# Mutating a nanobody against a Dyadobacter DUF4142 protein

A helical surface that mixes exposed hydrophobic side chains with charged and polar ones poses a problem of matching: a binder has to cover the greasy parts without burying a charge that has no partner. The site on this target, a DUF4142 domain-containing protein from an unclassified Dyadobacter, was such a surface. All structures and binding outcomes here were computed, not measured.

Target sequence: MKIATYTLITIICLSSLSCTLNEPPVPPEIDKQFVRSASDLNLLCMRAGETALNRSTAPDLRRYAGESVAFANAMNRELIALGWQKRIPVKELSDAGTGKIDSLRAEPGESFDAAFMEMVVTAHYDLVAVYEMEVASGQDMSIRAWARTKLPIIRENLEKAILVKDSI

Starting binder, a 120-residue nanobody (VHH): EVQLVESGGGLVQPGGSLRLSCTTSTSLSDLFIMGWYRQAPGKQRELVASIIRTGFTGYADSMKGRFTISRDNARNTVFLEMNNLTTEDTAVYYCNAKKFVRRGGSAEYWGQGTQVTVSS

Computed backbone of the complex, before any changes:
Amino acid sequence: MKIATYTLITIICLSSLSCTLNEPPVPPEIDKQFVRSASDLNLLCMRAGETALNRSTAPDLRRYAGESVAFANAMNRELIALGWQKRIPVKELSDAGTGKIDSLRAEPGESFDAAFMEMVVTAHYDLVAVYEMEVASGQDMSIRAWARTKLPIIRENLEKAILVKDSI
Amino acid sequence: EVQLVESGGGLVQPGGSLRLSCTTSTSLSDLFIMGWYRQAPGKQRELVASIIRTGFTGYADSMKGRFTISRDNARNTVFLEMNNLTTEDTAVYYCNAKKFVRRGGSAEYWGQGTQVTVSS
């Protein structure tokens, strides 16, 4: 008579106890806040520009809104790629940003274009500050170098946004 | 046209703490970045800490963990909390602010400075 009791003791590999060197480094908080803040502002500008393309009938504003969407999208694609390389996941538009878009969508037709341009100009002021902070105080050298490369065009886009706002 | 007024400097023993204040003549929402700089005798002015109007902060590497920058929008004031001070922290501390102007440029403003002396 045969009783086969198979207690298969799977060898639990404890070799992982020696693998602390394999843990990815935690991204510096300043660089993480840069990537996430810059992405949130890009998403805000993209959503605002898309809203303006649906709402504004002014040809110059519609052209600006299309350019703003394209620029913010291109910048956000670069931030997503950079964040991926540095283990900094980019998030969806913040609750604050969503609230701003909801307020913009609720604007009456006669005040929409001004509200849109105010939002975009304000977002560009914040973008310059976010990039200047990374350039001055960033700890990841490649993120810092990338921000330094982009800062002049962020400033140029702020200037353009101000000119468009003043023209309406 | 923006005035920055520092206060809270003084003499402190090594290991001590100080809180510097910078009060502005305008709303902090008009100042997209503010910071603290310091200048020791015979040295160049160096960044200590920065804060943007959305609250994001940055520090020079040598200040990490000892100094904290913060802002109070209701009081138009930016603070520098300095802990575990050493004689190497002896300097004049300056408040700095940048305001965007039309055409995408910026204007930079400095306070008069406040002396911090760390000695036994």

Residues are numbered sequentially along each chain. The nanobody began with its CDR2 loop against target Phe34, Val130 and Met133, and its CDR3 loop against target Tyr125 and Leu158. Each mutant was made from, and compared with, the best design so far, called the reference.

## Mutant 1: phenylalanine 32 to glutamine, arginine 53 to isoleucine

With Gln32 and Ile53, the binder's predicted hold on the target was much weaker. In the reference, CDR1's Phe32 lay against target Ala129 and Glu132, and CDR2's Arg53 formed a salt bridge with target Asp126. The mutant could not be placed reliably, and losing either the ring or the charge may have been responsible.

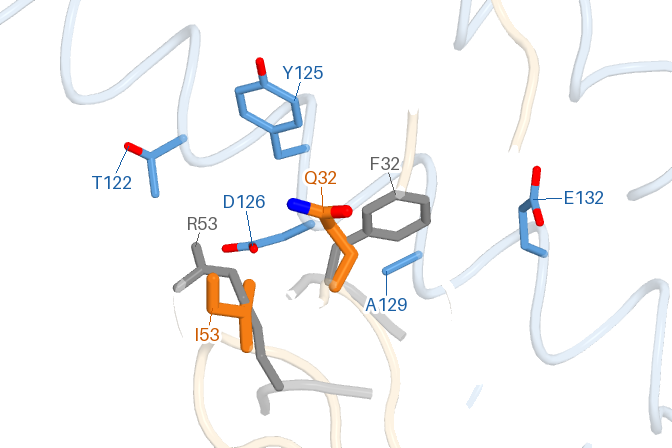
Phenylalanine 32 to glutamine and arginine 53 to isoleucine near target Asp126, Ala129 and Glu132, with old side chains gray, new ones orange and target residues blue. Throughout, dashed lines are the polar contacts of just the one model drawn; the description keeps to bonds found in a majority of the models.

## Mutant 2: lysine 98 to histidine, phenylalanine 100 to arginine

In silico, the affinity of the His98/Arg100 mutant declined sharply. In CDR3, Lys98 had only grazed target Glu132, while Phe100 had covered target Tyr125, Val128 and Leu158. No trustworthy complex emerged, so the effects of the two mutations could not be separated.

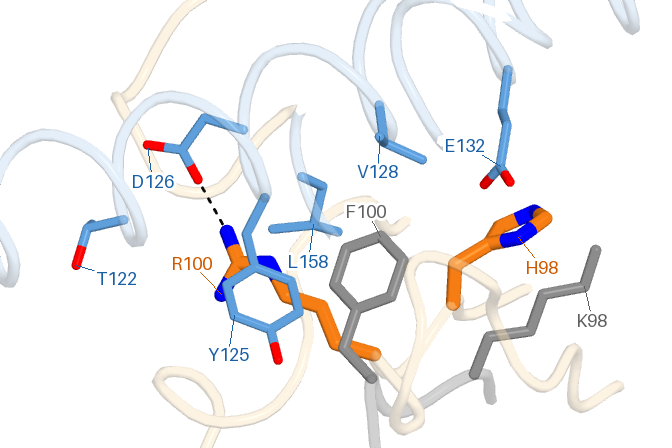
Lysine 98 to histidine and phenylalanine 100 to arginine, with target Tyr125, Val128, Glu132 and Leu158.

## Mutant 3: glycine 58 to arginine, phenylalanine 100 to tyrosine

The Arg58/Tyr100 mutant probably bound far less strongly, and its position on the target was uncertain. CDR2's Gly58 had skimmed target Ile30, Met133 and Ser137, where a long, charged side chain may not have fitted. Tyr100 also brought a hydroxyl to a ring that had sat among hydrophobic neighbors.

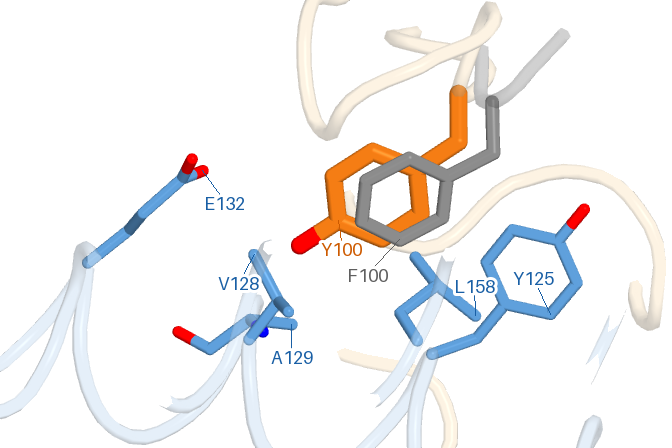
Phenylalanine 100 to tyrosine, with target Tyr125, Val128 and Leu158.

## Mutant 4: glycine 58 to methionine, arginine 103 to asparagine

Introducing Met58 and Asn103 sent predicted binding steeply down, again without a dependable pose. CDR3's Arg103 had made only slight contact with target Glu159. Methionine is uncharged and flexible, so if position 58 was the cause, bulk was a likelier problem than charge.

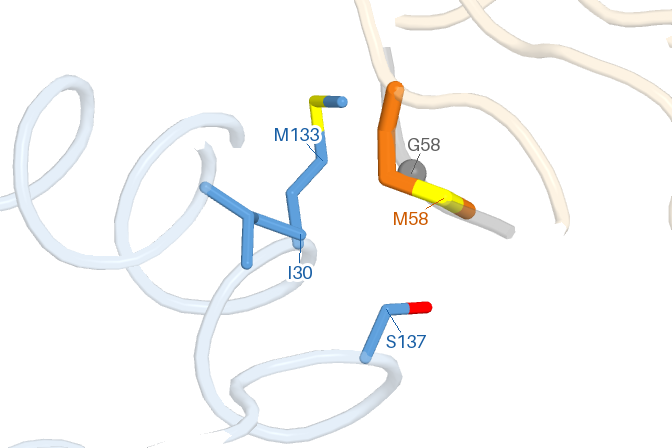
Glycine 58 to methionine, with target Ile30, Met133 and Ser137.

## Mutant 5: serine 50 to alanine, arginine 102 to tyrosine

The computed effect of Ala50 with Tyr102 was unfavorable for binding. In CDR2, Ala50 touched target Met133 as serine had. In CDR3, Tyr102 gave up arginine's salt bridge to target Asp166 and found no stable partner, which may have contributed. Binder Phe56 also traded target Ile30 for Ser37, and new contacts from binder Ile33 and Leu47 did not compensate.

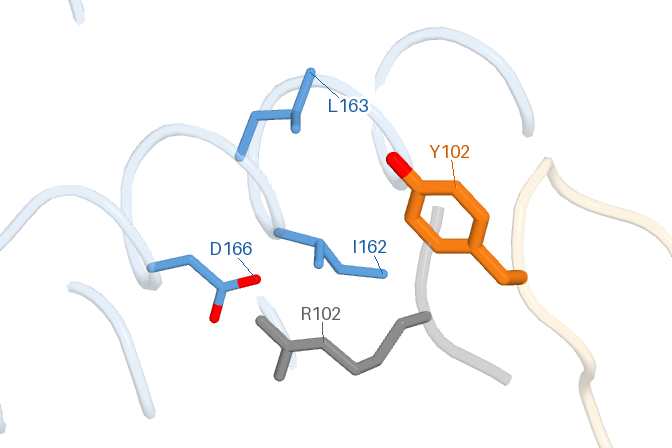
Arginine 102 to tyrosine, with target Ile162, Leu163 and Asp166.

## Mutant 6: arginine 53 to glutamine, phenylalanine 56 to leucine

With Gln53 and Leu56, the modelled hold on the target was weaker, and no reliable pose was found. Neutral glutamine could not reproduce the salt bridge to target Asp126. Leucine offered less surface than CDR2's Phe56, which had spanned target Ile30, Gln33, Phe34 and Met133. Either change could have mattered.

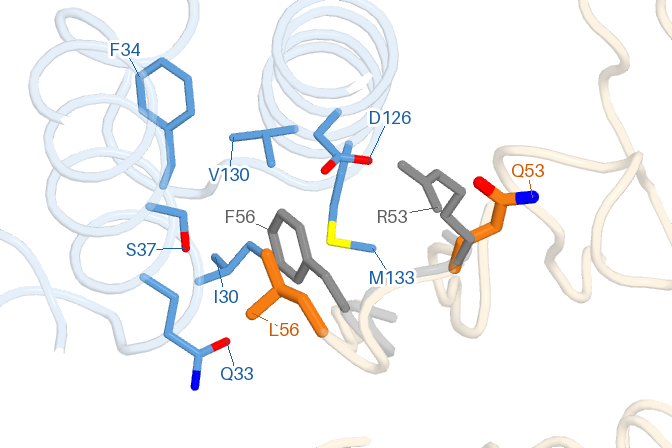
Arginine 53 to glutamine and phenylalanine 56 to leucine, with target Ile30, Gln33, Phe34, Asp126 and Met133.

## Mutant 7: isoleucine 52 to threonine, phenylalanine 100 to arginine

In silico, the affinity of the Thr52/Arg100 mutant improved, and it became the reference. Arg100 still rested on target Tyr125 but added a salt bridge to Glu118 and a hydrogen bond to Thr122, despite the like charge of target Lys165 nearby. CDR2's smaller Thr52 kept target Ala129 and released Val130 and Met133.

Elsewhere, the backbone of binder Gly105 gained a hydrogen bond to target Tyr125, binder Arg53 came close to the positive target Lys100, and binder Arg102 lost its salt bridge. Arginine's long stem and charged tip seemed to suit an aromatic residue with an acid beyond it. The same mutation had fared badly in mutant 2, however, so its companion evidently mattered.

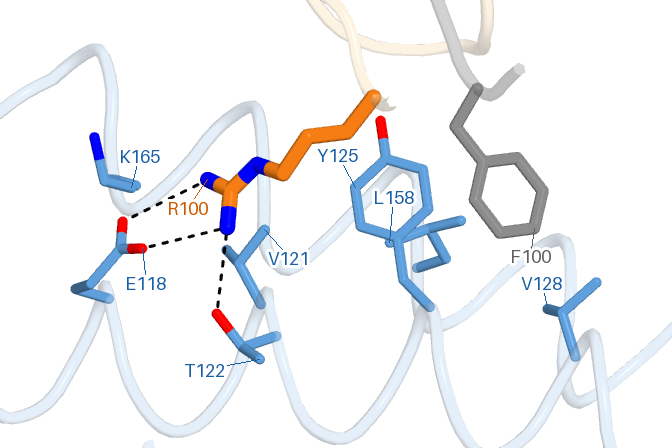
Phenylalanine 100 to arginine, with target Glu118, Thr122, Tyr125 and Lys165.

## Mutant 8: phenylalanine 56 to asparagine, valine 101 to serine

The Asn56/Ser101 mutant probably bound far more strongly, and both mutations were carried forward. Asn56 gave up target Ile30 and Phe34 but stayed against Gln33, Val130 and Met133, and hydrogen-bonded to Ser37 and the backbone of Gln33. Its amide apparently satisfied polar groups that a phenyl ring could only cover.

In CDR3, Val101 had hardly reached target Tyr125, whereas Ser101 hydrogen-bonded to it through the backbone, perhaps because a small residue let the loop settle. Binder Thr52 also regained target Met133. The gain belonged to the pair of mutations.

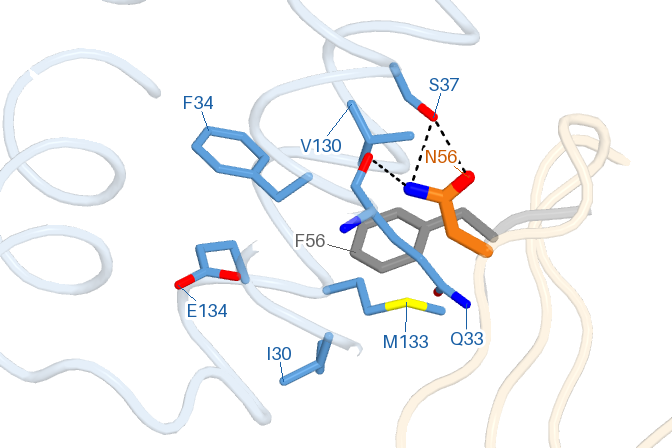
Phenylalanine 56 to asparagine, with target Gln33, Phe34, Ser37, Val130 and Met133.

## Mutant 9: glycine 58 to valine, serine 101 to isoleucine

Adding Val58 and Ile101 lowered predicted binding greatly and left no credible pose. Every side chain tried at position 58 had now accompanied such a loss, consistent with little room beside target Ile30, Met133 and Ser137. Branched Ile101 may also have disturbed the backbone bond to target Tyr125.

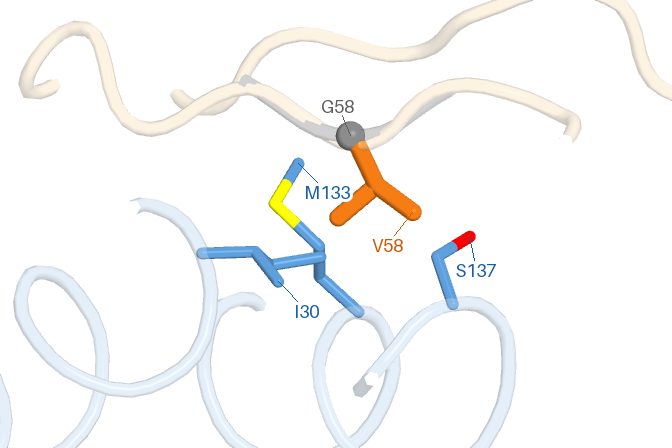
Glycine 58 to valine, laid onto the reference's pose, with target Ile30, Met133 and Ser137.

## Mutant 10: isoleucine 33 to tyrosine, arginine 53 to tyrosine

The computed effect of Tyr33 with Tyr53 was strongly unfavorable. CDR1's Tyr33 pressed on target Ala129 and Met133, which isoleucine had only brushed. Tyr53 leaned on target Thr122 in place of the salt bridge to Asp126. The binder shifted: its Thr54 gained a hydrogen bond to target Asp126, but Thr52 lost its packing and Asn56 its bond to the target Gln33 backbone. The rings seemed to displace better interactions than they supplied.

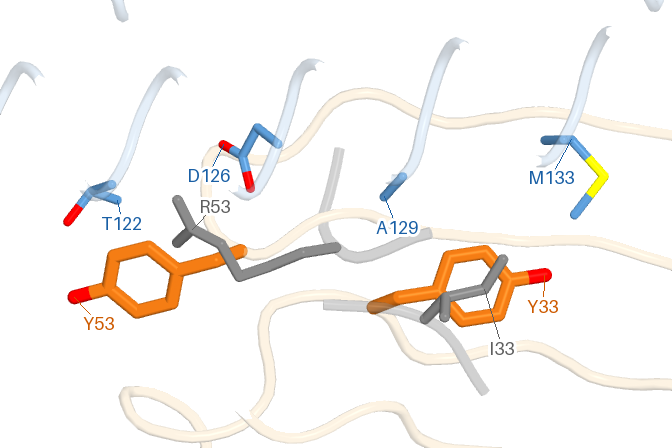
Isoleucine 33 to tyrosine and arginine 53 to tyrosine, with target Thr122, Asp126, Ala129 and Met133.

## Mutant 11: arginine 100 to phenylalanine, serine 101 to leucine

With Phe100 and Leu101, the predicted hold on the target was much weaker. Phe100 kept contact with target Tyr125 but lost arginine's links to Glu118 and Thr122, while Leu101 lost the backbone hydrogen bond to Tyr125. Hydrophobic contact alone appeared insufficient for this stretch of CDR3.

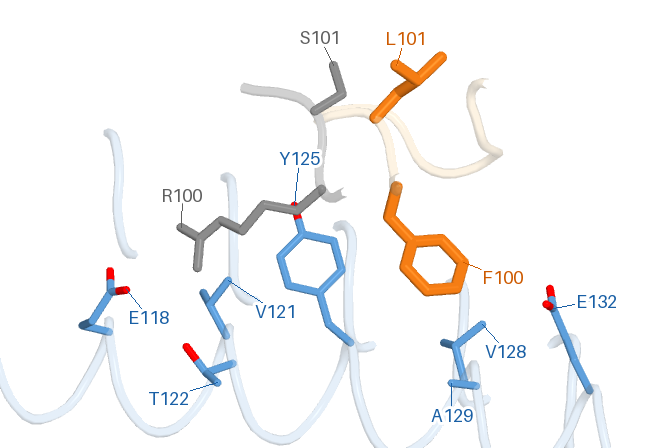
Arginine 100 to phenylalanine and serine 101 to leucine, with target Glu118, Thr122 and Tyr125.

## Mutant 12: asparagine 56 to phenylalanine, arginine 100 to tyrosine

In silico, the affinity of the Phe56/Tyr100 mutant fell far below that of the reference. Phe56 recovered its broad packing but gave up the hydrogen bonds to target Gln33 and Ser37. Tyr100 lay on target Tyr125 and Val128 and hydrogen-bonded to Glu132, abandoning Glu118 and Thr122. Binder Gly105 also lost its bond to target Tyr125. The added packing apparently could not replace those polar links.

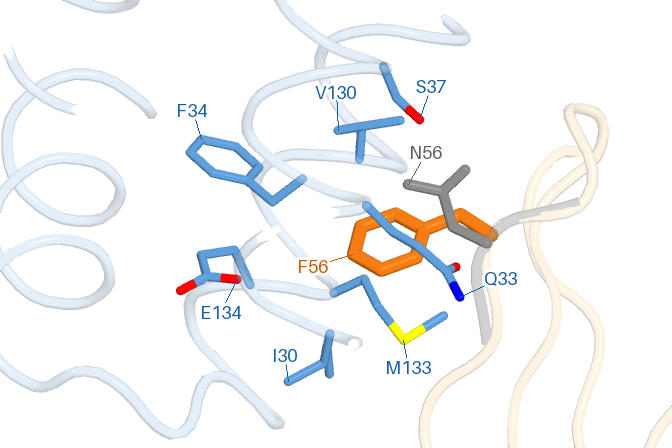
Asparagine 56 to phenylalanine, with target Ile30, Gln33, Phe34, Ser37 and Met133.

## Mutant 13: arginine 53 to aspartate, glycine 105 to leucine

The Asp53/Leu105 mutant probably bound far less strongly, and no convincing complex formed in the model. Aspartate put a negative charge where arginine had paired with target Asp126, making repulsion plausible. Leucine may also have restricted the CDR3 backbone where Gly105 had bonded to target Tyr125.

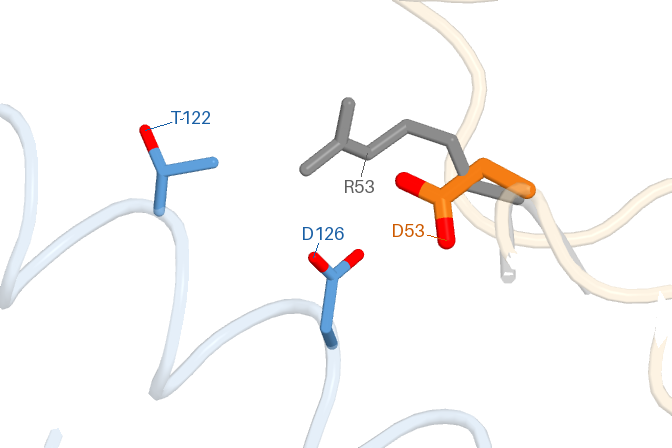
Arginine 53 to aspartate, laid onto the reference's pose, with target Thr122 and Asp126.

## Mutant 14: threonine 54 to isoleucine, glycine 104 to tryptophan

Introducing Ile54 and Trp104 raised predicted binding, making this mutant the reference. CDR2's Ile54 kept threonine's contact with target Asp126 and extended to Val130, a suitable hydrophobic partner. CDR3's Gly104 had lightly touched target Tyr125, Leu158 and Ile162, but Trp104 made no lasting contact, so its role was unclear. Binder Arg102 also regained its salt bridge to target Asp166. Neither mutation could be credited alone.

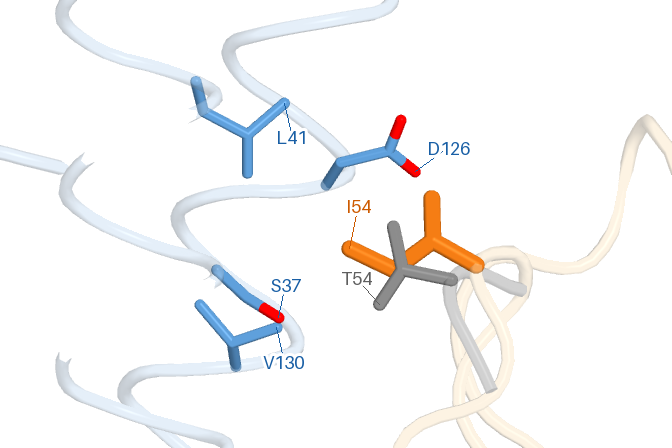
Threonine 54 to isoleucine, with target Asp126 and Val130.

## Mutant 15: serine 50 to arginine, isoleucine 54 to phenylalanine

The computed effect of Arg50 with Phe54 was strongly unfavorable. Ser50 had only grazed target Met133, whereas Arg50 packed against it and hydrogen-bonded to the Glu132 backbone. Phe54 kept target Asp126 but exchanged Val130 for Leu41, and binder Asp61, in the framework, lost its hydrogen bond to target Gln139. These changes did not clearly explain so large a drop.

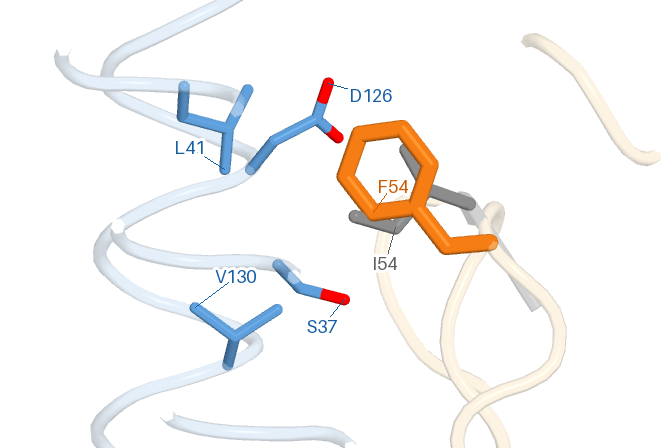
Isoleucine 54 to phenylalanine, with target Leu41, Asp126 and Val130.

## Mutant 16: asparagine 56 to glycine, serine 101 to valine

With Gly56 and Val101, the modelled hold on the target was weaker. Gly56 lost the hydrogen bonds to target Gln33 and Ser37 and kept only faint contact with Gln33 and Met133. Val101 lost the backbone bond to target Tyr125. This suggested that mutant 8 had gained from more than the removal of a bulky ring.

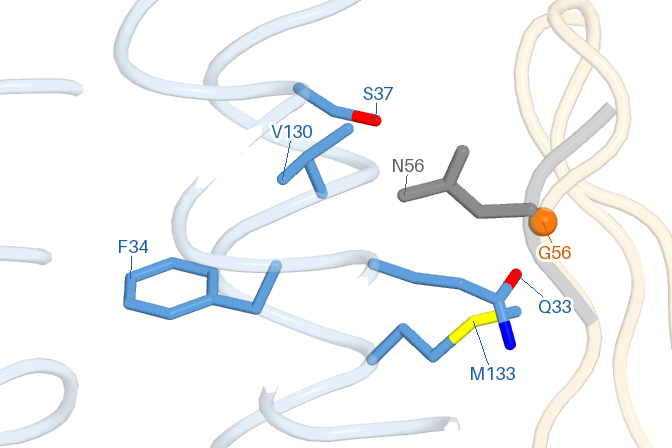
Asparagine 56 to glycine, with target Gln33, Ser37 and Met133.

## Mutant 17: asparagine 56 to isoleucine, threonine 57 to histidine

In silico, the affinity of the Ile56/His57 mutant declined. Ile56 nestled against target Gln33, Ser37, Val130 and Met133 but lacked asparagine's hydrogen bonds, and binder Ile54 slipped off Val130. CDR2's His57 kept threonine's backbone bond to target Gln33, so position 56 was the likelier cause.

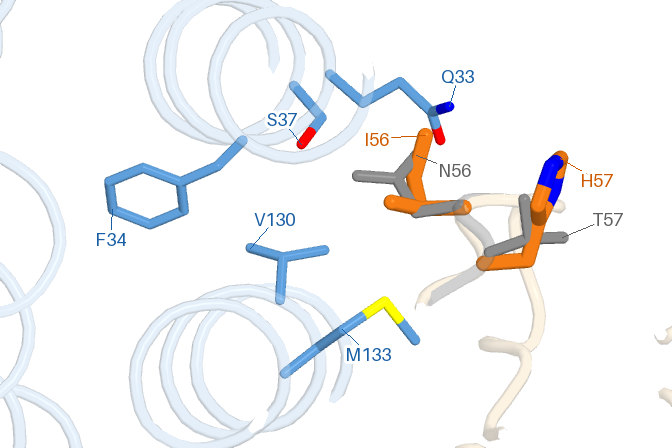
Asparagine 56 to isoleucine and threonine 57 to histidine, with target Gln33, Ser37, Val130 and Met133.

## The resulting design

The best design was mutant 14, which carried Thr52, Ile54, Asn56, Arg100, Ser101 and Trp104. It was predicted to bind far better than the starting nanobody, with a confidently modelled interface.

Final sequence: EVQLVESGGGLVQPGGSLRLSCTTSTSLSDLFIMGWYRQAPGKQRELVASITRIGNTGYADSMKGRFTISRDNARNTVFLEMNNLTTEDTAVYYCNAKKRSRRWGSAEYWGQGTQVTVSS

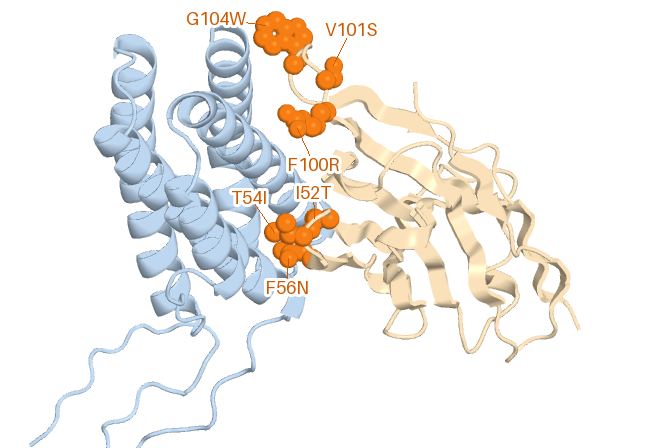
The whole final complex, with the target pale blue, the binder pale orange and the side chains that differ from the start as orange spheres.

## What this target wanted from a binder

In CDR2, the predictions favored compact packing flanked by polar anchors. Thr52 covered target Ala129 and Met133, and the mid-sized, aliphatic Ile54 reached Val130. Arg53 supplied a positive charge for target Asp126. Position 56 did best with an amide that could hydrogen-bond to target Gln33 and Ser37, supported by the backbone of Thr57.

In CDR3, they favored positive side chains facing the target's acids: Lys98 with Glu132, Arg100 with Glu118 and Arg102 with Asp166. The small Ser101 and Gly105 offered backbone hydrogen bonds to target Tyr125, against which binder Phe32 and Arg100 also rested.

Because mutations came in pairs, each preference remained an inference. The predictions argued against replacing Arg53, adding a side chain at position 58, putting hydrophobic residues at 56 or 101, and exchanging Arg100 for an aromatic ring. On this surface, they generally favored keeping a hydrogen bond or salt bridge over trading it for more hydrophobic contact.